The starting design is a nanobody modelled against an ASCH domain-containing protein from Burkholderiales.

Target sequence: MHVQVIGFIPPHVGLEGEFNTVRLGGKMAKVLTPGQEVFLMDEKEKAVFGRAAVISVEMGKLEELCEVHAHKNHTELANDPAGAPQRLMTFIQKIFGPHIAPPHKRTCVVYLRRIE

Starting nanobody: DVQLVESGGGLVQAGGSLRLSCAASGFTISDYDMYWGRQAPGKGREWVSGIQKGTDKTAYASSVKGRFTISRDNAKNTLYLQMNNLKPEDTALYYCARLVDDGYTKTLYWGQGTQVTVSS

In silico complex, binder last:
């Protein structure tokens, strides 16, 4: 038996209710299924802080997914939806660099609903 | 063959103590983050505690912090959970787990569990 775990770097902003997270590469689409429960983990402390249900997983290019989904990203839920795509894209590229996170990077958007 | 076998569960009165063991085989326990979780009847599986590879830094769910202590004995390839001041709400099937992180996804692999029943 196994359970998938999704890590988040603190502070844990926007991780209540329904939200999405952007994950580079295609592997989340292979391992996650709508309706599946996952653990949410603090990446710094390596401690589970919650559980969520997978609502959907969409795969596509990073830039295109940000255009469609950034306003529902957990980091953007409290922000003006206008400008969310560029802010999220900039944030991801700051973390990974443009070599690892070019606009055409194969990417997954995972929608989650917080359970606990 | 990777295997996790939990033991040490049982019936105990509230306020009592138990120590759970998790014997690991097919891998070296110190190479992985290791966790305890539990599942009460009719509820989802709850994370309880973890111990990090390398540093042995520990973490606990708020419901057990101060009462439970995770540890491991690398020579015996065994993970432990010391549970003190047990409460009826601690009644659950307790599982140990190995975290496998390949840089893309994180997966917890669970043992078969050992039952802990705390009577009031």
């Amino acid at each position: 038996m196994h359970v998938q775990v999704i890590g988040f770097i603190p502070p844990h902003v926007g991780l209540e209710g329904e939200f999405n997270t952007v994950r580079l590469g295609g592997k989340m689409a292979k391992v996650l299924t709508p309706g599946q429960e996952v653990f949410l983990m603090d990446e710094k402390e390596k401690a589970v802080f919650g559980r969520a249900a997978v609502i959907s997983v969409e795969m596509g290019k990073l830039e295109e997914l940000c255009e469609v989904h950034a306003h529902k990203n957990h980091t953007e839920l409290a922000n003006d939806p206008a400008g969310a795509p560029q802010r999220l894209m900039t944030f991801i590229q700051k973390i990974f660099g443009p070599h690892i996170a070019p606009p055409h990077k194969r990417t997954c958007v995972v929608y989650l609903r917080r359970i606990e | 063959d990777v295997q996790l076998v939990e033991s040490g569960g049982g019936l105990v009165q509230a306020g009592g103590s138990l120590r759970l063991s998790c014997a690991a085989s097919g891998f070296t326990i110190s190479d992985y983050d290791m966790y305890w979780g539990r599942q009460a009847p009719g509820k989802g599986r709850e994370w309880v505690s973890g111990i990090q590879k390398g540093t042995d830094k520990t973490a606990y769910a708020s419901s057990v912090k101060g009462r439970f202590t995770i540890s491991r004995d690398n020579a015996k390839n065994t993970l432990y959970l010391q549970m003190n001041n047990l409460k009826p709400e601690d009644t659950a099937l307790y599982y140990c787990a190995r975290l496998v992180d390949d840089g893309y996804t994180k997966t917890l692999y669970w043992g078969q569990g050992t039952q802990v029943t705390v009577s009031s």

All structures and outcomes here are computed rather than measured, so real binding may differ. Numbering is sequential along each chain, not by an antibody scheme.

The binder's CDR3 loop lies alongside the target's first strand, with binder K106, L108 and framework W110 making backbone hydrogen bonds to target V5, V3 and M1. Binder D102, Y104 and T105 meet a helix at target K27. Binder Y35, W47, Q52 and K57 cover a patch between target F39 and V48.

## Round 1: K106I

Binder K106 rests against target V5 and M41 and forms a salt bridge with target E43, close to the like charge of target K46. Is the predicted effect of K106I on affinity positive, negative, or null?

Strongly negative. The variant has no reliable placement on the target. Losing the salt bridge probably costs more than easing the repulsion gains.

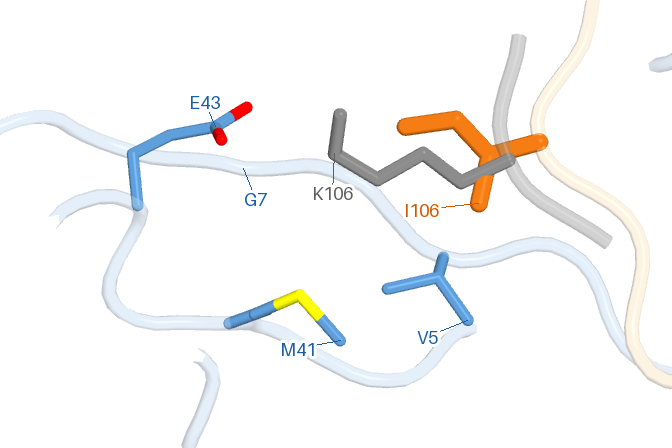
K106I overlaid on the earlier pose near target V5, M41 and E43, with the old side chain gray, the new one orange and target residues blue. Dashes in these pictures mark polar contacts in a single prediction; a bond that most other predictions lack is treated as absent in the text.

## Round 2: Q52R

In CDR2, binder Q52 hydrogen-bonds to the backbone of target E45 and leans on target K46. Would swapping the running best for the Q52R variant improve predicted binding?

Yes, an improvement. R52 keeps those contacts, lies against target E45 and adds a hydrogen bond to the backbone of target K44, probably thanks to its longer reach. Q52R is carried forward.

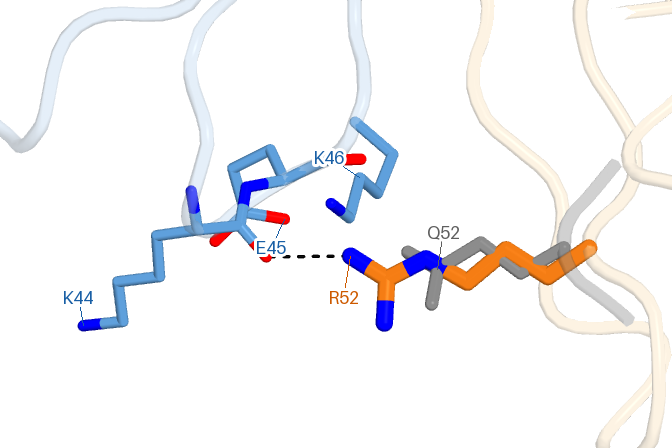
Q52R beside target K44, E45 and K46.

## Round 3: R52Y and K106G

Binder R52 holds the target's K44–E45 turn, while binder K106 pairs with target V5 and E43. Would R52Y with K106G be a step backward?

Yes, predicted binding worsens sharply, and no dependable pose emerges. Tyrosine cannot copy arginine's hydrogen bonding, and glycine removes a charge while loosening the backbone. Either could be responsible.

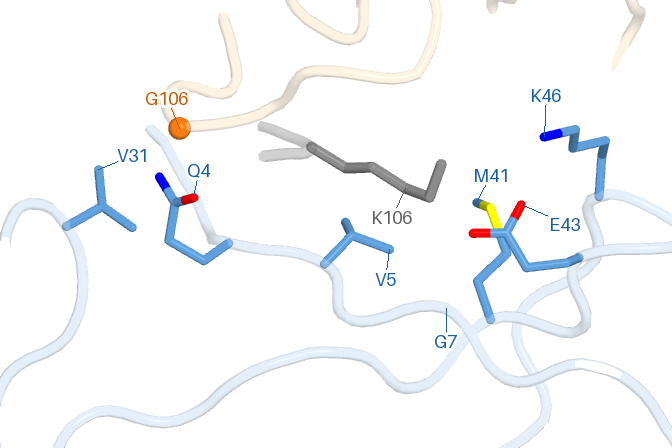
K106G overlaid on the earlier pose near target V5, E43 and K46.

## Round 4: R52S and L108Y

Binder R52 bonds to the target's turn, and binder L108 nestles among target V3, V5 and F39. Is the variant with R52S and L108Y predicted to improve on the running best?

No, it is a large step backward, with no trustworthy pose. Serine may be too short to reach the turn, and tyrosine too large or polar for leucine's place.

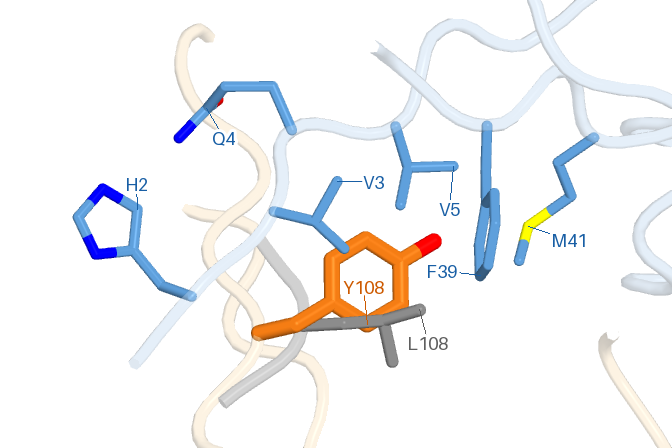
L108Y overlaid on the earlier pose near target V3, V5 and F39.

## Round 5: R52L and Y109F

Binder R52 touches target K44 through K46, and binder Y109 lies against target H2. Is the expected effect of R52L with Y109F on affinity positive, negative, or null?

Negative by a wide margin, and the binder's placement is uncertain. Leucine's side chain cannot hydrogen-bond to the turn, but the loss of the tyrosine hydroxyl cannot be ruled out as a cause.

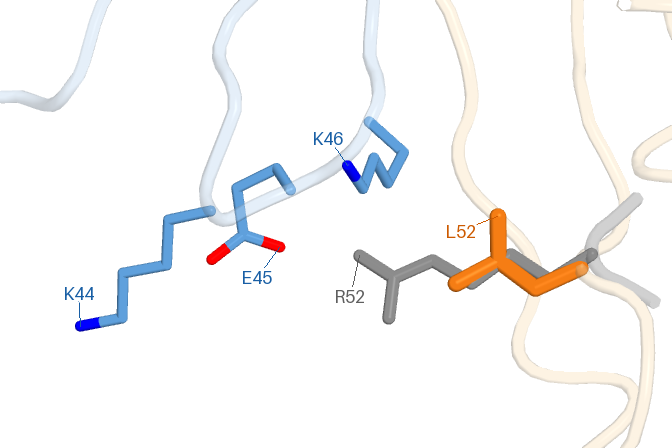
R52L beside target K44, E45 and K46.

## Round 6: Y104F and T105V

Binder Y104 and T105 both rest on target K27, and T105 also meets target V31. Would adopting Y104F with T105V improve modelled binding?

Yes, an improvement. Those contacts persist, and V105 adds target M28. Trading threonine's hydroxyl for a methyl plausibly suits this nonpolar helix face, though neither substitution is tested alone. Both join R52 in the running best.

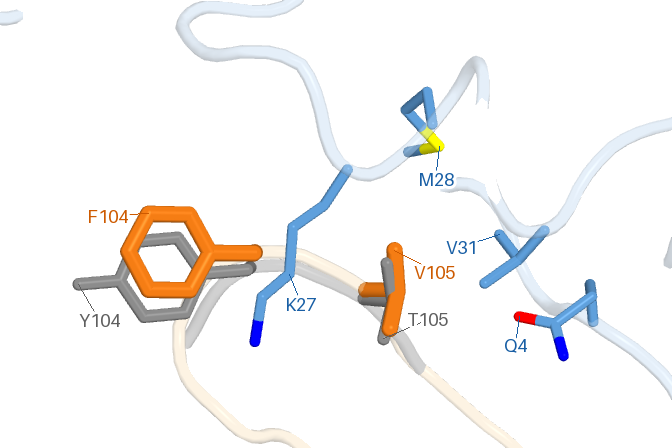
Y104F and T105V beside target K27, M28 and V31.

## Round 7: D33S and T107P

In CDR1, binder D33 only grazes target K46. Binder T107 touches target H2 and hydrogen-bonds to target Q4. Would D33S with T107P set this binder back?

Yes, expected binding is far worse, with no convincing pose. Proline may distort the paired strand and cannot offer threonine's hydroxyl. The share due to D33S is unknown.

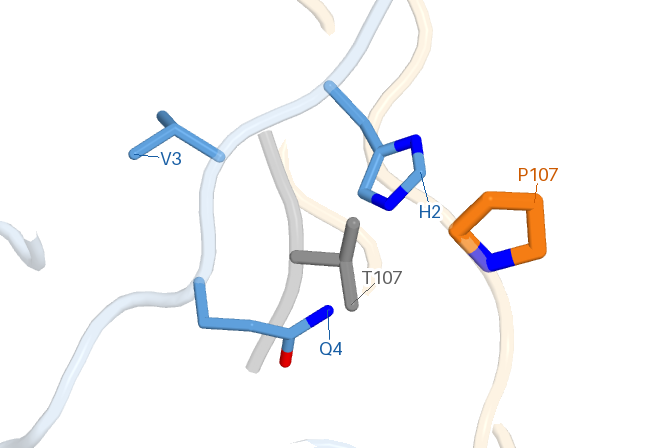
T107P overlaid on the earlier pose near target H2, V3 and Q4.

## Round 8: L99P

At the base of CDR3, binder L99 sits against target M41. Is the L99P variant predicted to be an improvement on the running best?

No, it is a major step backward and cannot be placed reliably. Proline probably gives up the nonpolar contact and bends the backbone that launches the loop.

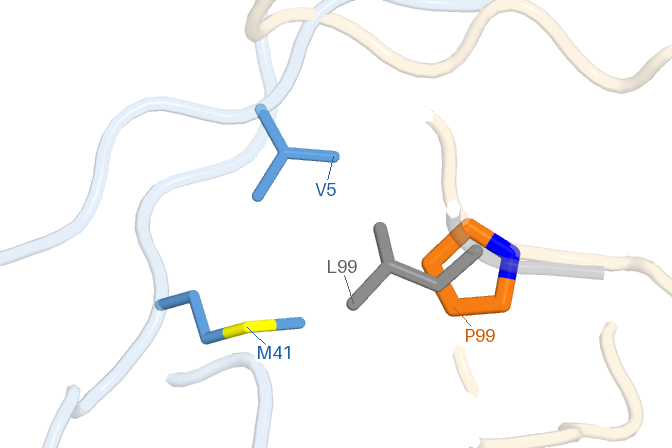
L99P overlaid on the earlier pose near target V5 and M41.

## Round 9: D33E and L108W

Binder D33 brushes target K46, while binder L108 fits against target V3, V5 and F39. Is the computed effect of D33E with L108W on affinity positive, negative, or null?

Heavily negative, without a credible pose. Tryptophan may overfill the space, as suspected for tyrosine, although the longer acid at binder position 33 could also matter.

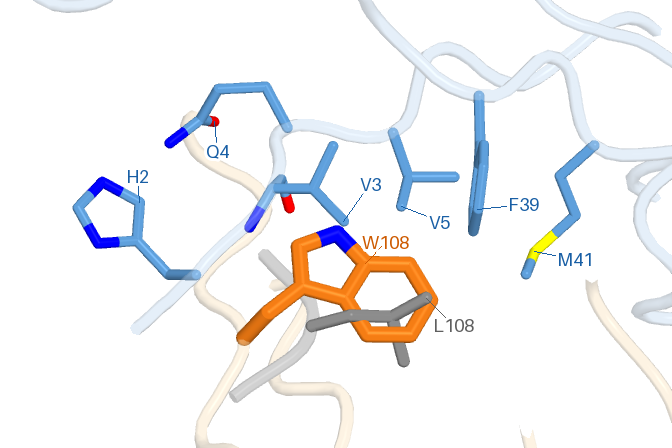
L108W overlaid on the earlier pose near target V3, V5 and F39.

## Round 10: R52G and F104P

In the running best, binder R52 bonds to the backbone of target K44 and touches target K46, while binder F104 lies on target K27. Would switching to R52G with F104P improve predicted binding?

No, a large setback. G52 makes no lasting contact. P104 still touches target K27, but binder D102 loses its salt bridge to that lysine and binder V105 also loses touch with it. Weakening both the turn and helix contacts likely explains the drop.

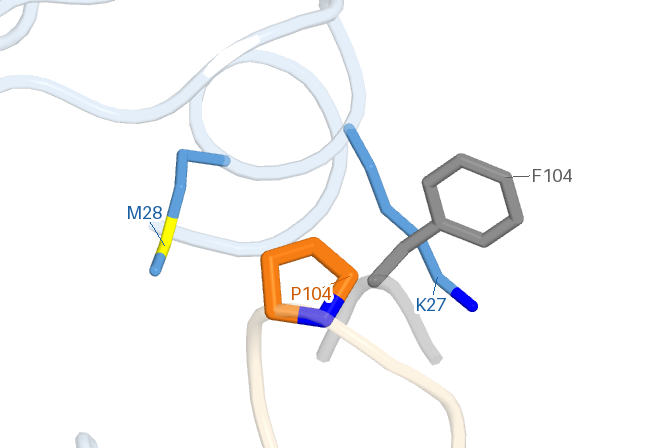
F104P beside target K27 and M28.

## Round 11: K106F and L108P

Binder K106 and L108 pair with the backbone of target V5 and V3. Would K106F with L108P be a step backward?

Yes, modelled binding falls steeply, and the pose is unresolved. Phenylalanine cannot form the salt bridge to target E43, and proline lacks the backbone NH used in strand pairing, so both may contribute.

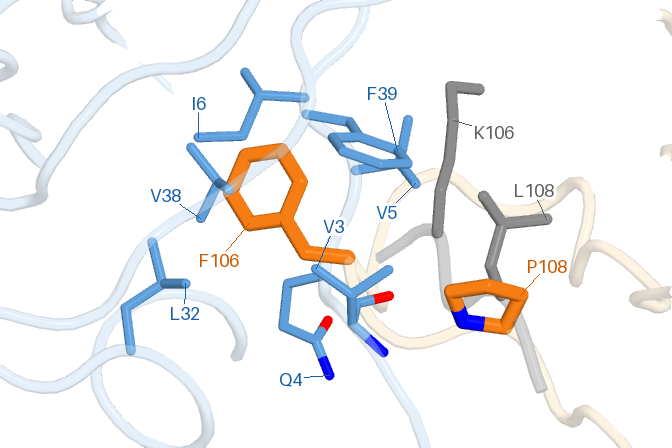
K106F and L108P overlaid on the earlier pose near target V3, V5 and F39.

## Round 12: Y35F and L108V

In CDR1, binder Y35 touches target M41 and hydrogen-bonds to the backbone of target K46. Binder L108 covers target V3, V5 and F39. Is Y35F with L108V predicted to beat the running best?

No, it falls far behind, with no reliable pose. Both changes look mild, but phenylalanine lacks the bonding hydroxyl and valine may be too short to fill leucine's place.

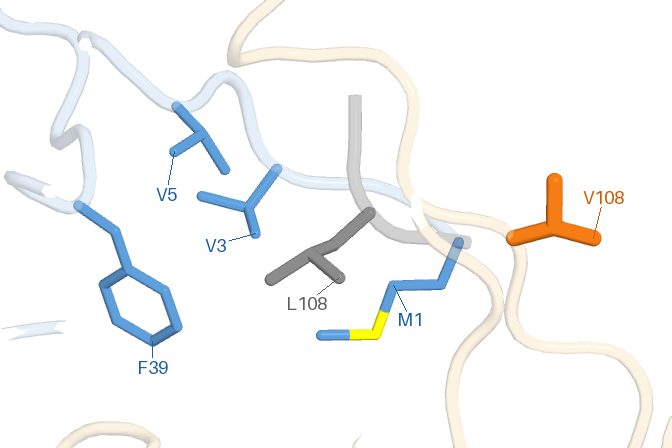
L108V overlaid on the earlier pose near target V3, V5 and F39.

## Round 13: D102E

Binder D102 forms a salt bridge with target K27. Is the predicted effect of D102E on affinity positive, negative, or null?

Negative. E102 only skims target K27, and binder F104 loses its contact with that lysine. The charge is unchanged, so the extra length probably spoils the geometry.

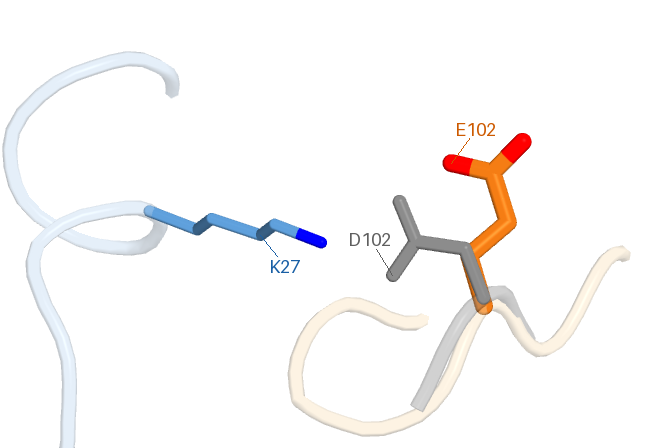
D102E beside target K27.

## Round 14: F104D and K106V

Binder F104 leans on target K27, and binder K106 engages target V5 and E43. Would trading the running best for F104D with K106V improve expected binding?

No, a severe setback, and the binder sits differently. D104 makes backbone hydrogen bonds with target G26 and K27 and salt bridges with target K30 and R106, while binder V106 meets target L24. These contacts apparently cannot make up for the original arrangement.

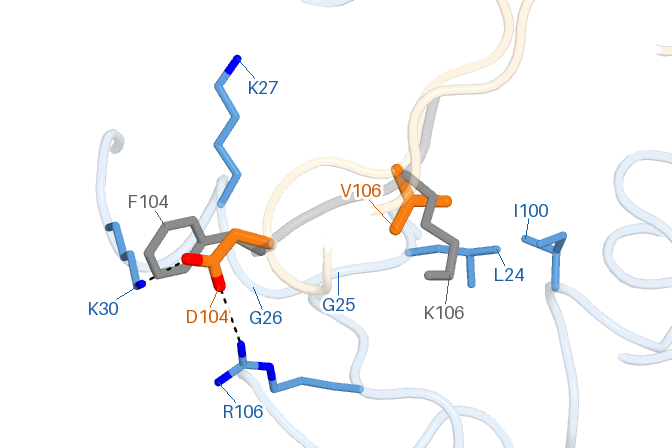
F104D and K106V, with the old binder overlaid on the new pose, near target L24, G26, K27, K30 and R106.

## Round 15: K106H and L108K

Binder K106 bridges to target E43, and binder L108 sits among target V3, V5 and F39. Would K106H with L108K be a step backward?

Yes, predicted binding is much worse, and no pose is dependable. Histidine is shorter and mostly neutral, while lysine brings charge to a nonpolar patch. Either mismatch could account for the loss.

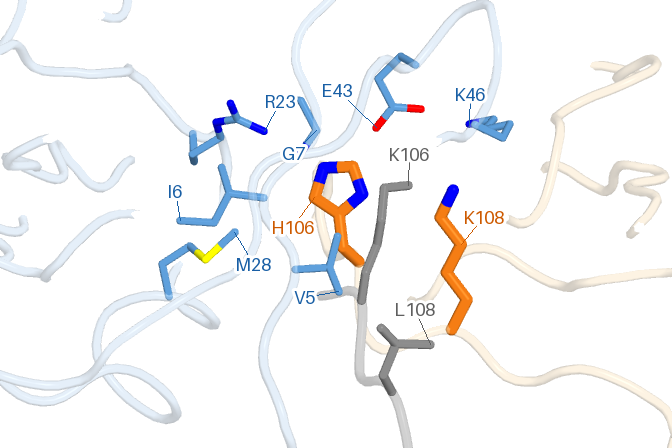
K106H and L108K with target V5, M28, E43 and K46.

## Round 16: R52Q and F104E

Binder R52 contacts target K44 and K46, and binder F104 rests on target K27. Is the variant with R52Q and F104E predicted to improve on the running best?

Yes, an improvement. Q52 regains its bond to the backbone of target E45. E104 lies against target G25 and K27 and hydrogen-bonds to the backbone of target G26 and K27. An acid plausibly suits the exposed NH groups at the start of this helix, though F104E is not tested alone. Both substitutions are kept.

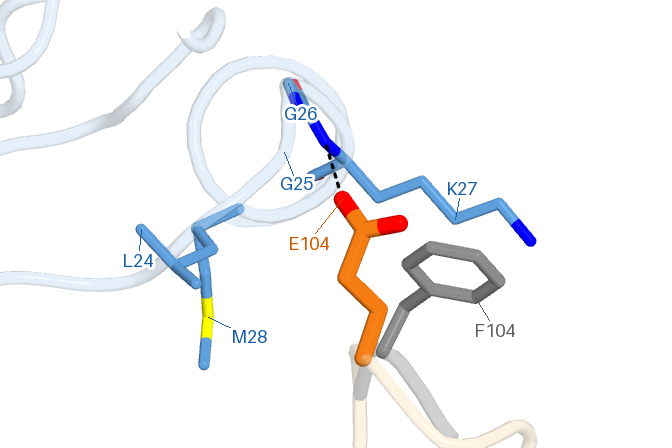
F104E beside target G25, G26 and K27.

## What the predictions favor

The best design overall comes from round 16. It differs from the start by Y104E and T105V and is predicted to bind far better.

Final nanobody: DVQLVESGGGLVQAGGSLRLSCAASGFTISDYDMYWGRQAPGKGREWVSGIQKGTDKTAYASSVKGRFTISRDNAKNTLYLQMNNLKPEDTALYYCARLVDDGEVKTLYWGQGTQVTVSS

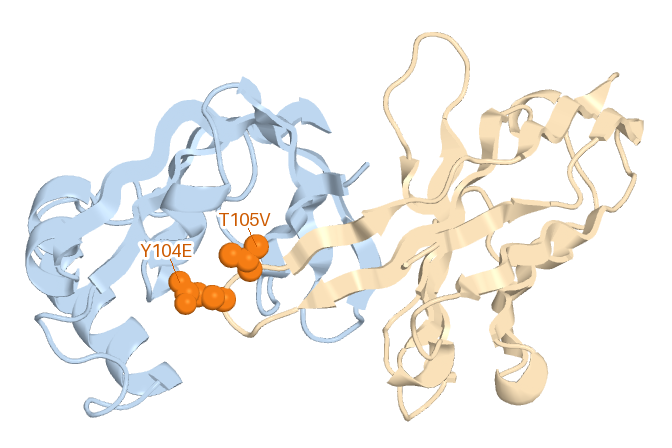
The final complex, with the target pale blue, the binder pale orange and side chains that differ from the start as orange spheres.

The predictions favor a binder whose residues 106 to 110 pair with the target's first strand. Keep lysine at binder position 106 for target E43, and leucine at 108 for target V3, V5 and F39. Every variant changing either fares far worse, although L108 is never changed alone.

At the target's helix, the favored binder combination is a short acid at 102, glutamate at 104 and a small nonpolar valine at 105. At the turn, binder position 52 does best with a hydrogen-bond donor of sufficient reach, glutamine or arginine. Binder Y35, W47, K57 and L99 supply supporting contacts worth keeping.

Avoid proline along the contacting parts of CDR3, a longer acid at 102, loss of the charge at 106, and changes of size or added charge at 108.